# Mutations in an antibody Fv designed against a YwqK family antitoxin

The target was a YwqK family antitoxin from a toxin-antitoxin system of Verrucomicrobiales.

Target sequence: MKSNLHLLIALIFLIGCEKNQPAKLSLPLGSVHYNTLSLRSDKLWYKKDSNEPFSGDFFEMSGNAKWSEGTVDNGKMTKWVKYHLNGNRKSKQVWKNGNLAGVQTKWHSNGKKFIELNYKDGEELSASYWNKKGKTVNDIEDARK

Starting Fv, numbered sequentially along each chain: VH: DVQLQESGPSLVKPSQTLSLTCSVTGDSKTIVHWSWIRKFPGNRLEYMGYVFHNEIRSYNPSLKSRISITRDTSKNQYYLDLNSVTTEDTATYYCANRNPQYWGQGTLVTVSA VL: DIVLTQSPATLSVTPGNSVSLSCRASQSIIYNLHWYQQKSHESPRLLIKFATQLESGIPSRFSGSGSGTDFTLSINSVETEDFGMYFCQQRDFDIITFGGGTKLEIK

All structures and effects described here were predicted by computation, and none was tested in an experiment.

## Light-chain Y31D

For binding to the target, light-chain Y31D was predicted to be very harmful. Tyr31, in CDR-L1, had hydrogen-bonded to target Trp45 and rested against Trp45, Met77 and Trp95. Aspartate made no lasting contact, and hydrogen bonds to target Tyr129 and Asn99 disappeared elsewhere. A negative charge probably suited this largely nonpolar patch poorly. The starting design remained the template.

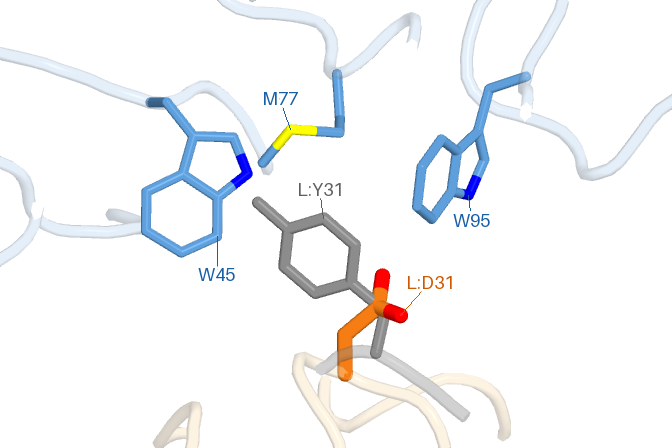
Light-chain Y31D, with the old side chain in gray, the new one in orange, and target Trp45, Met77 and Trp95 in blue. Throughout, dashed lines are the polar contacts of just the one model drawn; the discussion ignores those that don't recur across predictions.

## Light-chain F93Y

With light-chain F93Y, the Fv was expected to bind less strongly. Phe93, in CDR-L3, sat among target strand residues including Gln93, Lys106, Ile115 and Leu117. Tyrosine kept most of this packing, lost target Gln93 and hydrogen-bonded to the backbone of target Lys92 and Thr105. Those bonds may not have repaid the cost of burying a hydroxyl in a snug site, and the template kept Phe93.

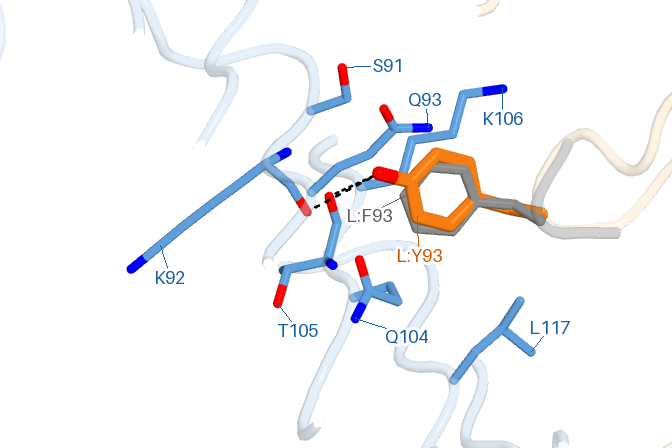
Light-chain F93Y with target Ser91, Lys92, Gln93, Gln104, Thr105, Lys106 and Leu117.

## Light-chain Y31T

The light-chain Y31T variant showed better predicted binding and became the template. Threonine gave up the tyrosine's hydrogen bond and packing, only grazing target Leu39 and Trp45. Elsewhere, light-chain Asp92 gained a salt bridge to target Lys82, while light-chain Gln53 lost its hydrogen bonds to target Gly98 and Asn99. The ring was evidently dispensable. A small neutral residue may have let the loops settle more favorably without the charge that aspartate had brought.

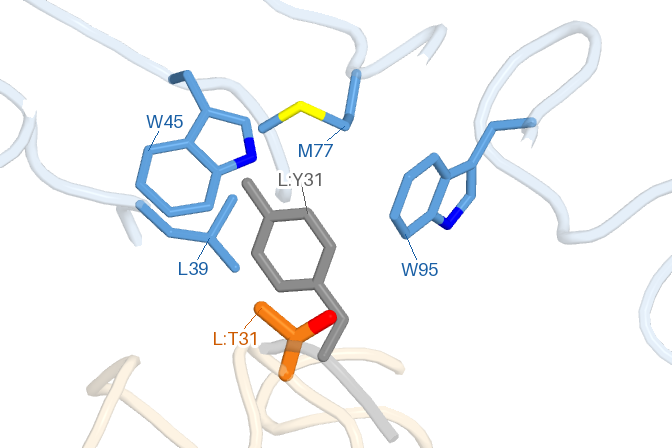
Light-chain Y31T with target Leu39, Trp45, Met77 and Trp95.

## Heavy-chain F52E/light-chain I29L

As for heavy-chain F52E/light-chain I29L, the Fv ended up binding far worse in the prediction, and the pair was dropped. Phe52, in CDR-H2, had covered target Leu117 and the strand from Glu124 to Ala127, whereas Ile29, in CDR-L1, had only brushed target Lys82. The variant could not be placed reliably on the target, so its contacts were unknown. Repulsion between the new glutamate and target Glu124 was plausible, but neither mutation was tried alone.

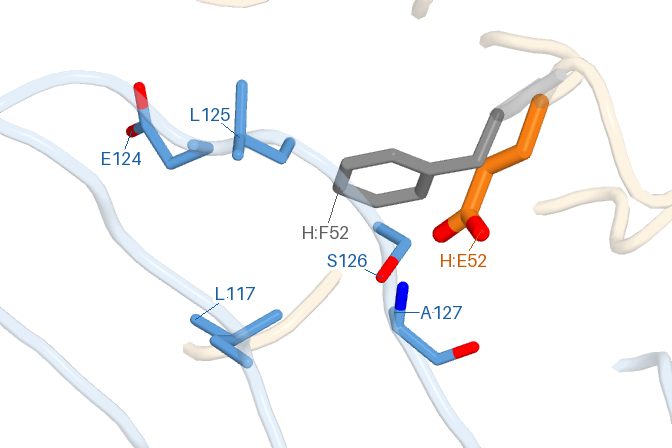
Heavy-chain F52E, laid onto the earlier design's pose, with target Leu117 and Glu124 through Ala127.

## Light-chain I30Y/F50E

The light-chain I30Y/F50E variant showed greatly reduced computed binding and was not kept. In CDR-L1, Ile30 had touched target Trp80 and Lys82; tyrosine lay against Trp45, Met77, Trp80 and Trp95 and hydrogen-bonded to Trp45. In CDR-L2, glutamate lost Phe50's contact with target Leu100 and found no steady partner. A salt bridge to target Lys106 appeared, but heavy-chain hydrogen bonds to the backbone of target Glu124 and Leu125 vanished. The losses may have outweighed the new aromatic packing, although the two mutations could not be judged separately.

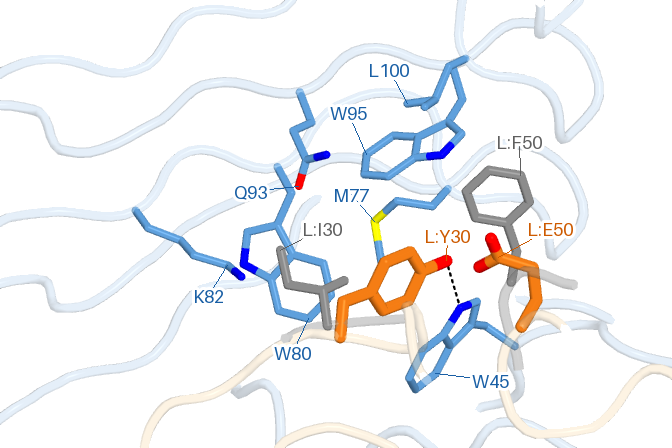
Light-chain I30Y/F50E with target Trp45, Met77, Trp80, Lys82, Gln93, Trp95 and Leu100.

## Heavy-chain I56L

For predicted binding, heavy-chain I56L was beneficial, and it entered the template. This CDR-H2 side chain still lay along target Ala127, Ser128 and Tyr129 but no longer met Asn138. The heavy chain also lost contacts with target Leu125 and a hydrogen bond to Tyr129, while the light chain gained hydrogen bonds to target Glu60 and Gly98 and packing against Tyr34. Moving the side chain's branch point may have shifted how the whole Fv sat, since the local contacts did not explain the gain.

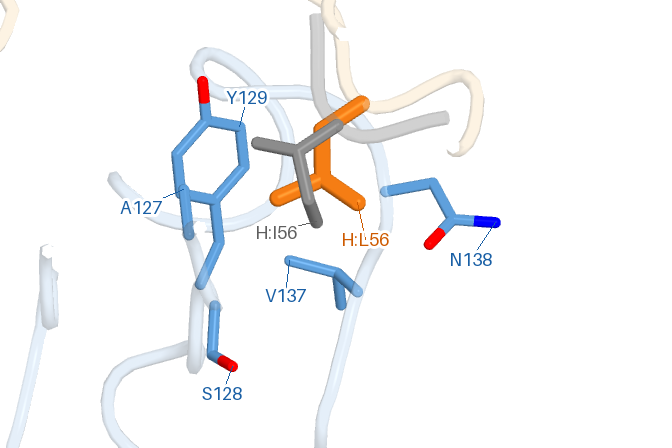
Heavy-chain I56L with target Ala127, Ser128, Tyr129, Val137 and Asn138.

## Light-chain D94E

With light-chain D94E, the Fv was predicted to bind much less strongly, so Asp94 stayed. Both acids at this CDR-L3 position formed salt bridges with target Lys106 and Arg144, but glutamate traded packing against target Ile140 for Phe114. CDR-L1 lost contacts with target Glu60, Tyr34 and Gln93 while gaining a hydrogen bond to Lys82. The extra methylene probably preserved the charge pairs only by displacing the light chain.

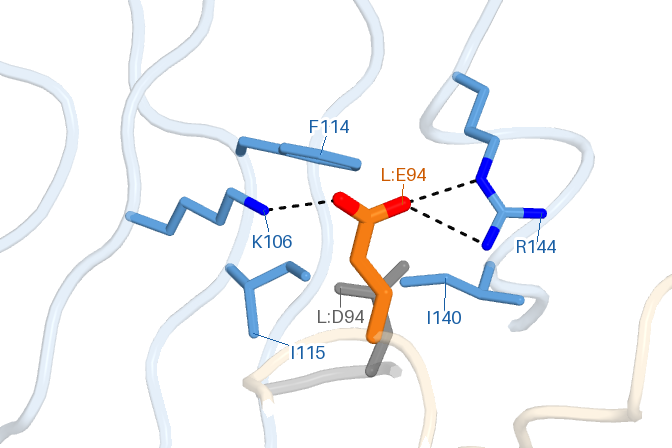
Light-chain D94E with target Lys106, Phe114, Ile115, Ile140 and Arg144.

## Heavy-chain V32P

The heavy-chain V32P variant showed poorer modelled binding and was set aside. Val32, in CDR-H1, had made only glancing contact with target Glu124, whereas proline rested against Leu125. The contacts did not account for the decline.

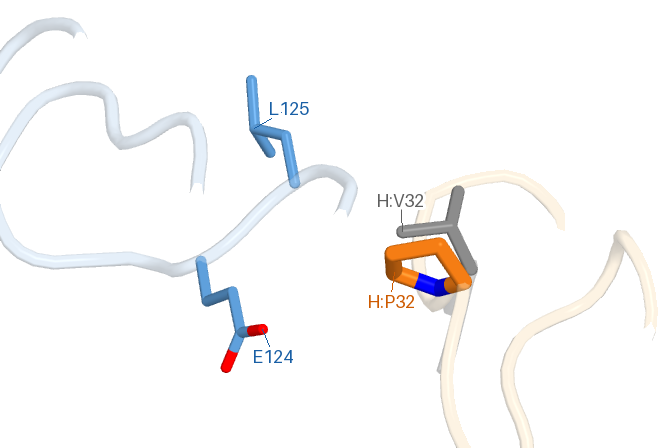
Heavy-chain V32P with target Glu124 and Leu125.

## Heavy-chain F52Y/light-chain T52V

As for heavy-chain F52Y/light-chain T52V, the Fv was predicted to end up binding better, and both mutations joined the template. Heavy-chain Tyr52 kept the ring against target Glu124 and Ala127, lost Ser126 and added a hydrogen bond to Glu124. Light-chain Val52, in CDR-L2, met target Leu39 and Lys43 as threonine had. Either the new hydrogen bond or a more nonpolar neighbor for target Leu39 could have helped.

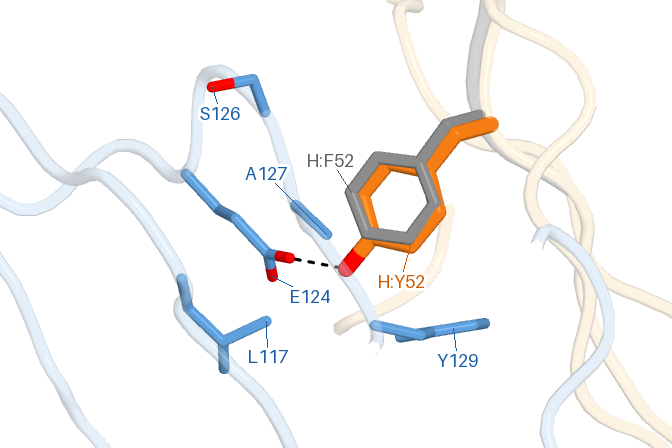
Heavy-chain F52Y with target Leu117, Glu124, Ser126, Ala127 and Tyr129.

## Heavy-chain V32P on the updated template

On this template, the heavy-chain V32P variant showed essentially unchanged predicted binding. Valine now already touched target Leu125, and proline did the same, with some reshuffling of CDR-L1 contacts around target Trp67 and Glu60. The cost of proline thus seemed to depend on its surroundings. The template kept valine.

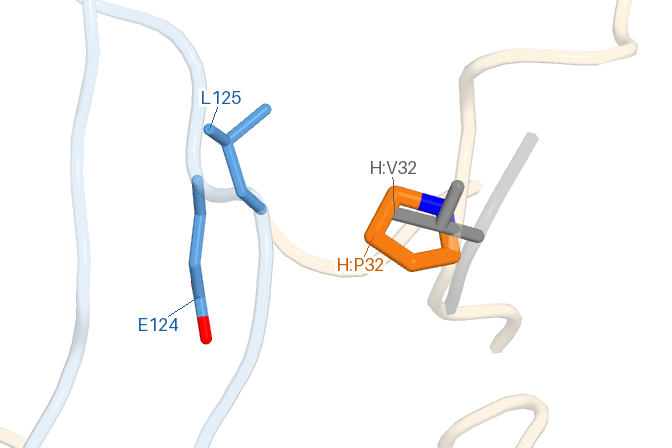
Heavy-chain V32P beside target Glu124 and Leu125.

## Heavy-chain H53K/light-chain I30M

For binding to the target, heavy-chain H53K/light-chain I30M was computed to be harmful, and neither mutation was kept. His53, in CDR-H2, had skimmed target Leu125, and lysine found no stable contact. Light-chain Ile30 had nestled among target Tyr34, Phe58, Met77 and Trp80; methionine retained only Trp80 and reached Lys82 and Gln93 instead. Leaving that hydrophobic cluster was a possible cause, though the lysine could also have contributed.

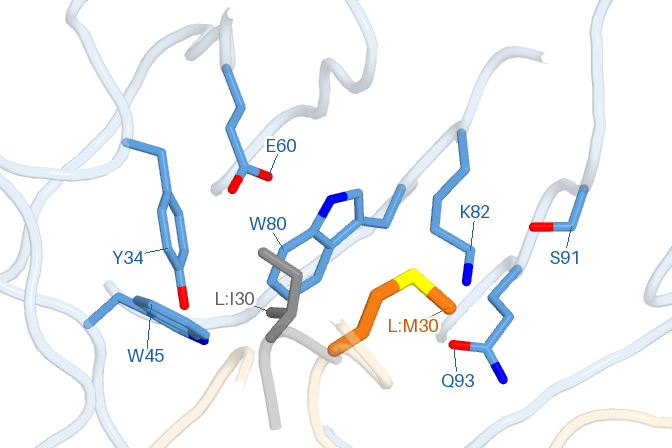
Light-chain I30M with target Tyr34, Trp45, Glu60, Trp80, Lys82, Ser91 and Gln93.

## Light-chain D94E on the updated template

Given light-chain D94E, this template was also expected to bind far less strongly, and Asp94 was retained. Glutamate kept the salt bridges to target Lys106 and Arg144, this time exchanging Ile115 for Phe114. Despite some gains elsewhere, CDR-L1 again lost contacts with target Glu60 and Tyr34, as well as Trp67. The repeat suggested that side-chain length mattered even with the charge conserved.

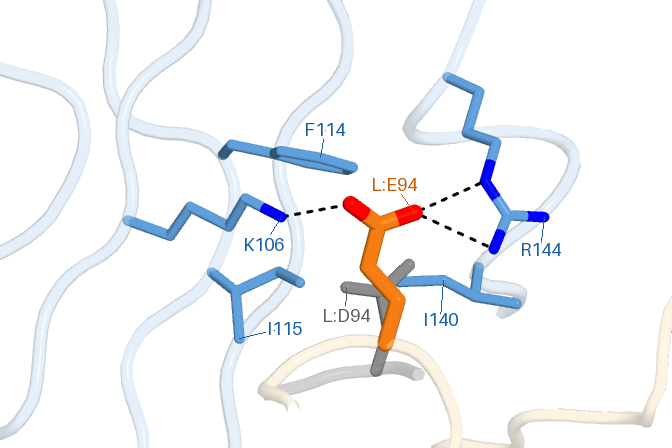
Light-chain D94E beside target Lys106, Phe114, Ile115, Ile140 and Arg144.

## Light-chain F50I

The light-chain F50I variant showed poorer predicted binding and was discarded. Phe50 had leaned on target Leu100, whereas isoleucine scarcely reached Gly98, and light-chain Gln53 lost its hydrogen bond to that glycine's backbone. Hydrophobicity alone appeared insufficient without the ring's reach and flat face.

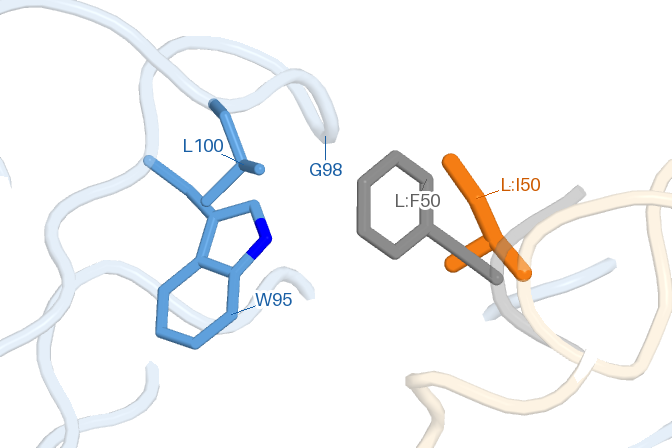
Light-chain F50I with target Trp95, Gly98 and Leu100.

## Heavy-chain H33G/light-chain D94E

As for heavy-chain H33G/light-chain D94E, the modelled Fv ended up binding worse, leaving the template unchanged. Glycine removed the packing of His33, in CDR-H1, against target Glu124. Light-chain Glu94 kept its salt bridges but swapped target Ile140 for Phe114, and light-chain Asp92 lost its bridge to target Lys82. The decline was smaller than with D94E alone, a difference the contacts did not explain.

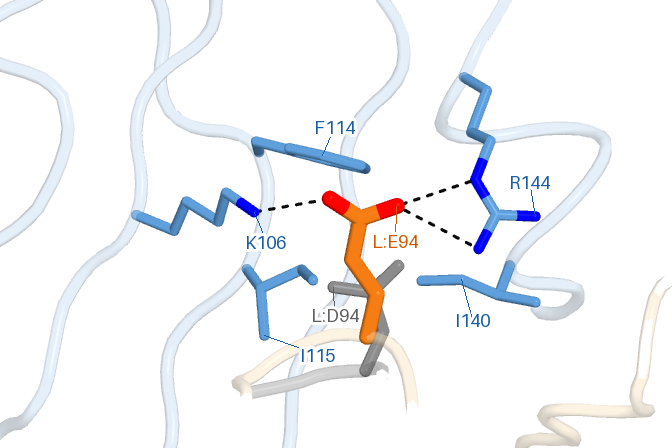
Light-chain D94E in the paired variant, with target Lys106, Phe114, Ile115, Ile140 and Arg144.

## The resulting design and the target's preferences

The best design carried heavy-chain F52Y/I56L and light-chain Y31T/T52V. It was predicted to bind far better than the starting Fv, and its interface was modelled with confidence.

Final Fv: VH: DVQLQESGPSLVKPSQTLSLTCSVTGDSKTIVHWSWIRKFPGNRLEYMGYVYHNELRSYNPSLKSRISITRDTSKNQYYLDLNSVTTEDTATYYCANRNPQYWGQGTLVTVSA VL: DIVLTQSPATLSVTPGNSVSLSCRASQSIITNLHWYQQKSHESPRLLIKFAVQLESGIPSRFSGSGSGTDFTLSINSVETEDFGMYFCQQRDFDIITFGGGTKLEIK

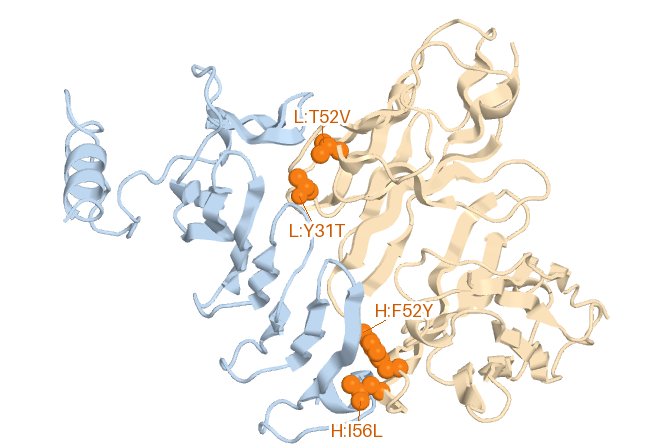
The whole final complex, with the target in pale blue, the Fv in pale orange and the side chains that differ from the start as orange spheres.

In the light chain, the predictions favored phenylalanine at 93 against the target's strands and the short acid Asp94 at target Lys106 and Arg144, with Asp92 pairing with target Lys82. They also favored light-chain Ile30 in the hydrophobic cluster around target Trp80, a small neutral residue at 31, and an aromatic ring at 50 against target Leu100.

In the heavy chain, they favored leucine at 56 along target Ala127 to Tyr129, next to the backbone hydrogen bonds from heavy-chain Arg57 to target Asn138 and Ile140. Heavy-chain Tyr52, supported only in combination with light-chain Val52, joined heavy-chain His33 and Arg98 around target Glu124.

The predictions argued against light-chain aspartate at 31, isoleucine at 50, tyrosine at 93 and glutamate at 94. On the weaker evidence of paired mutations, they also disfavored glutamate in place of the rings at heavy-chain 52 and light-chain 50, and longer side chains at light-chain 30.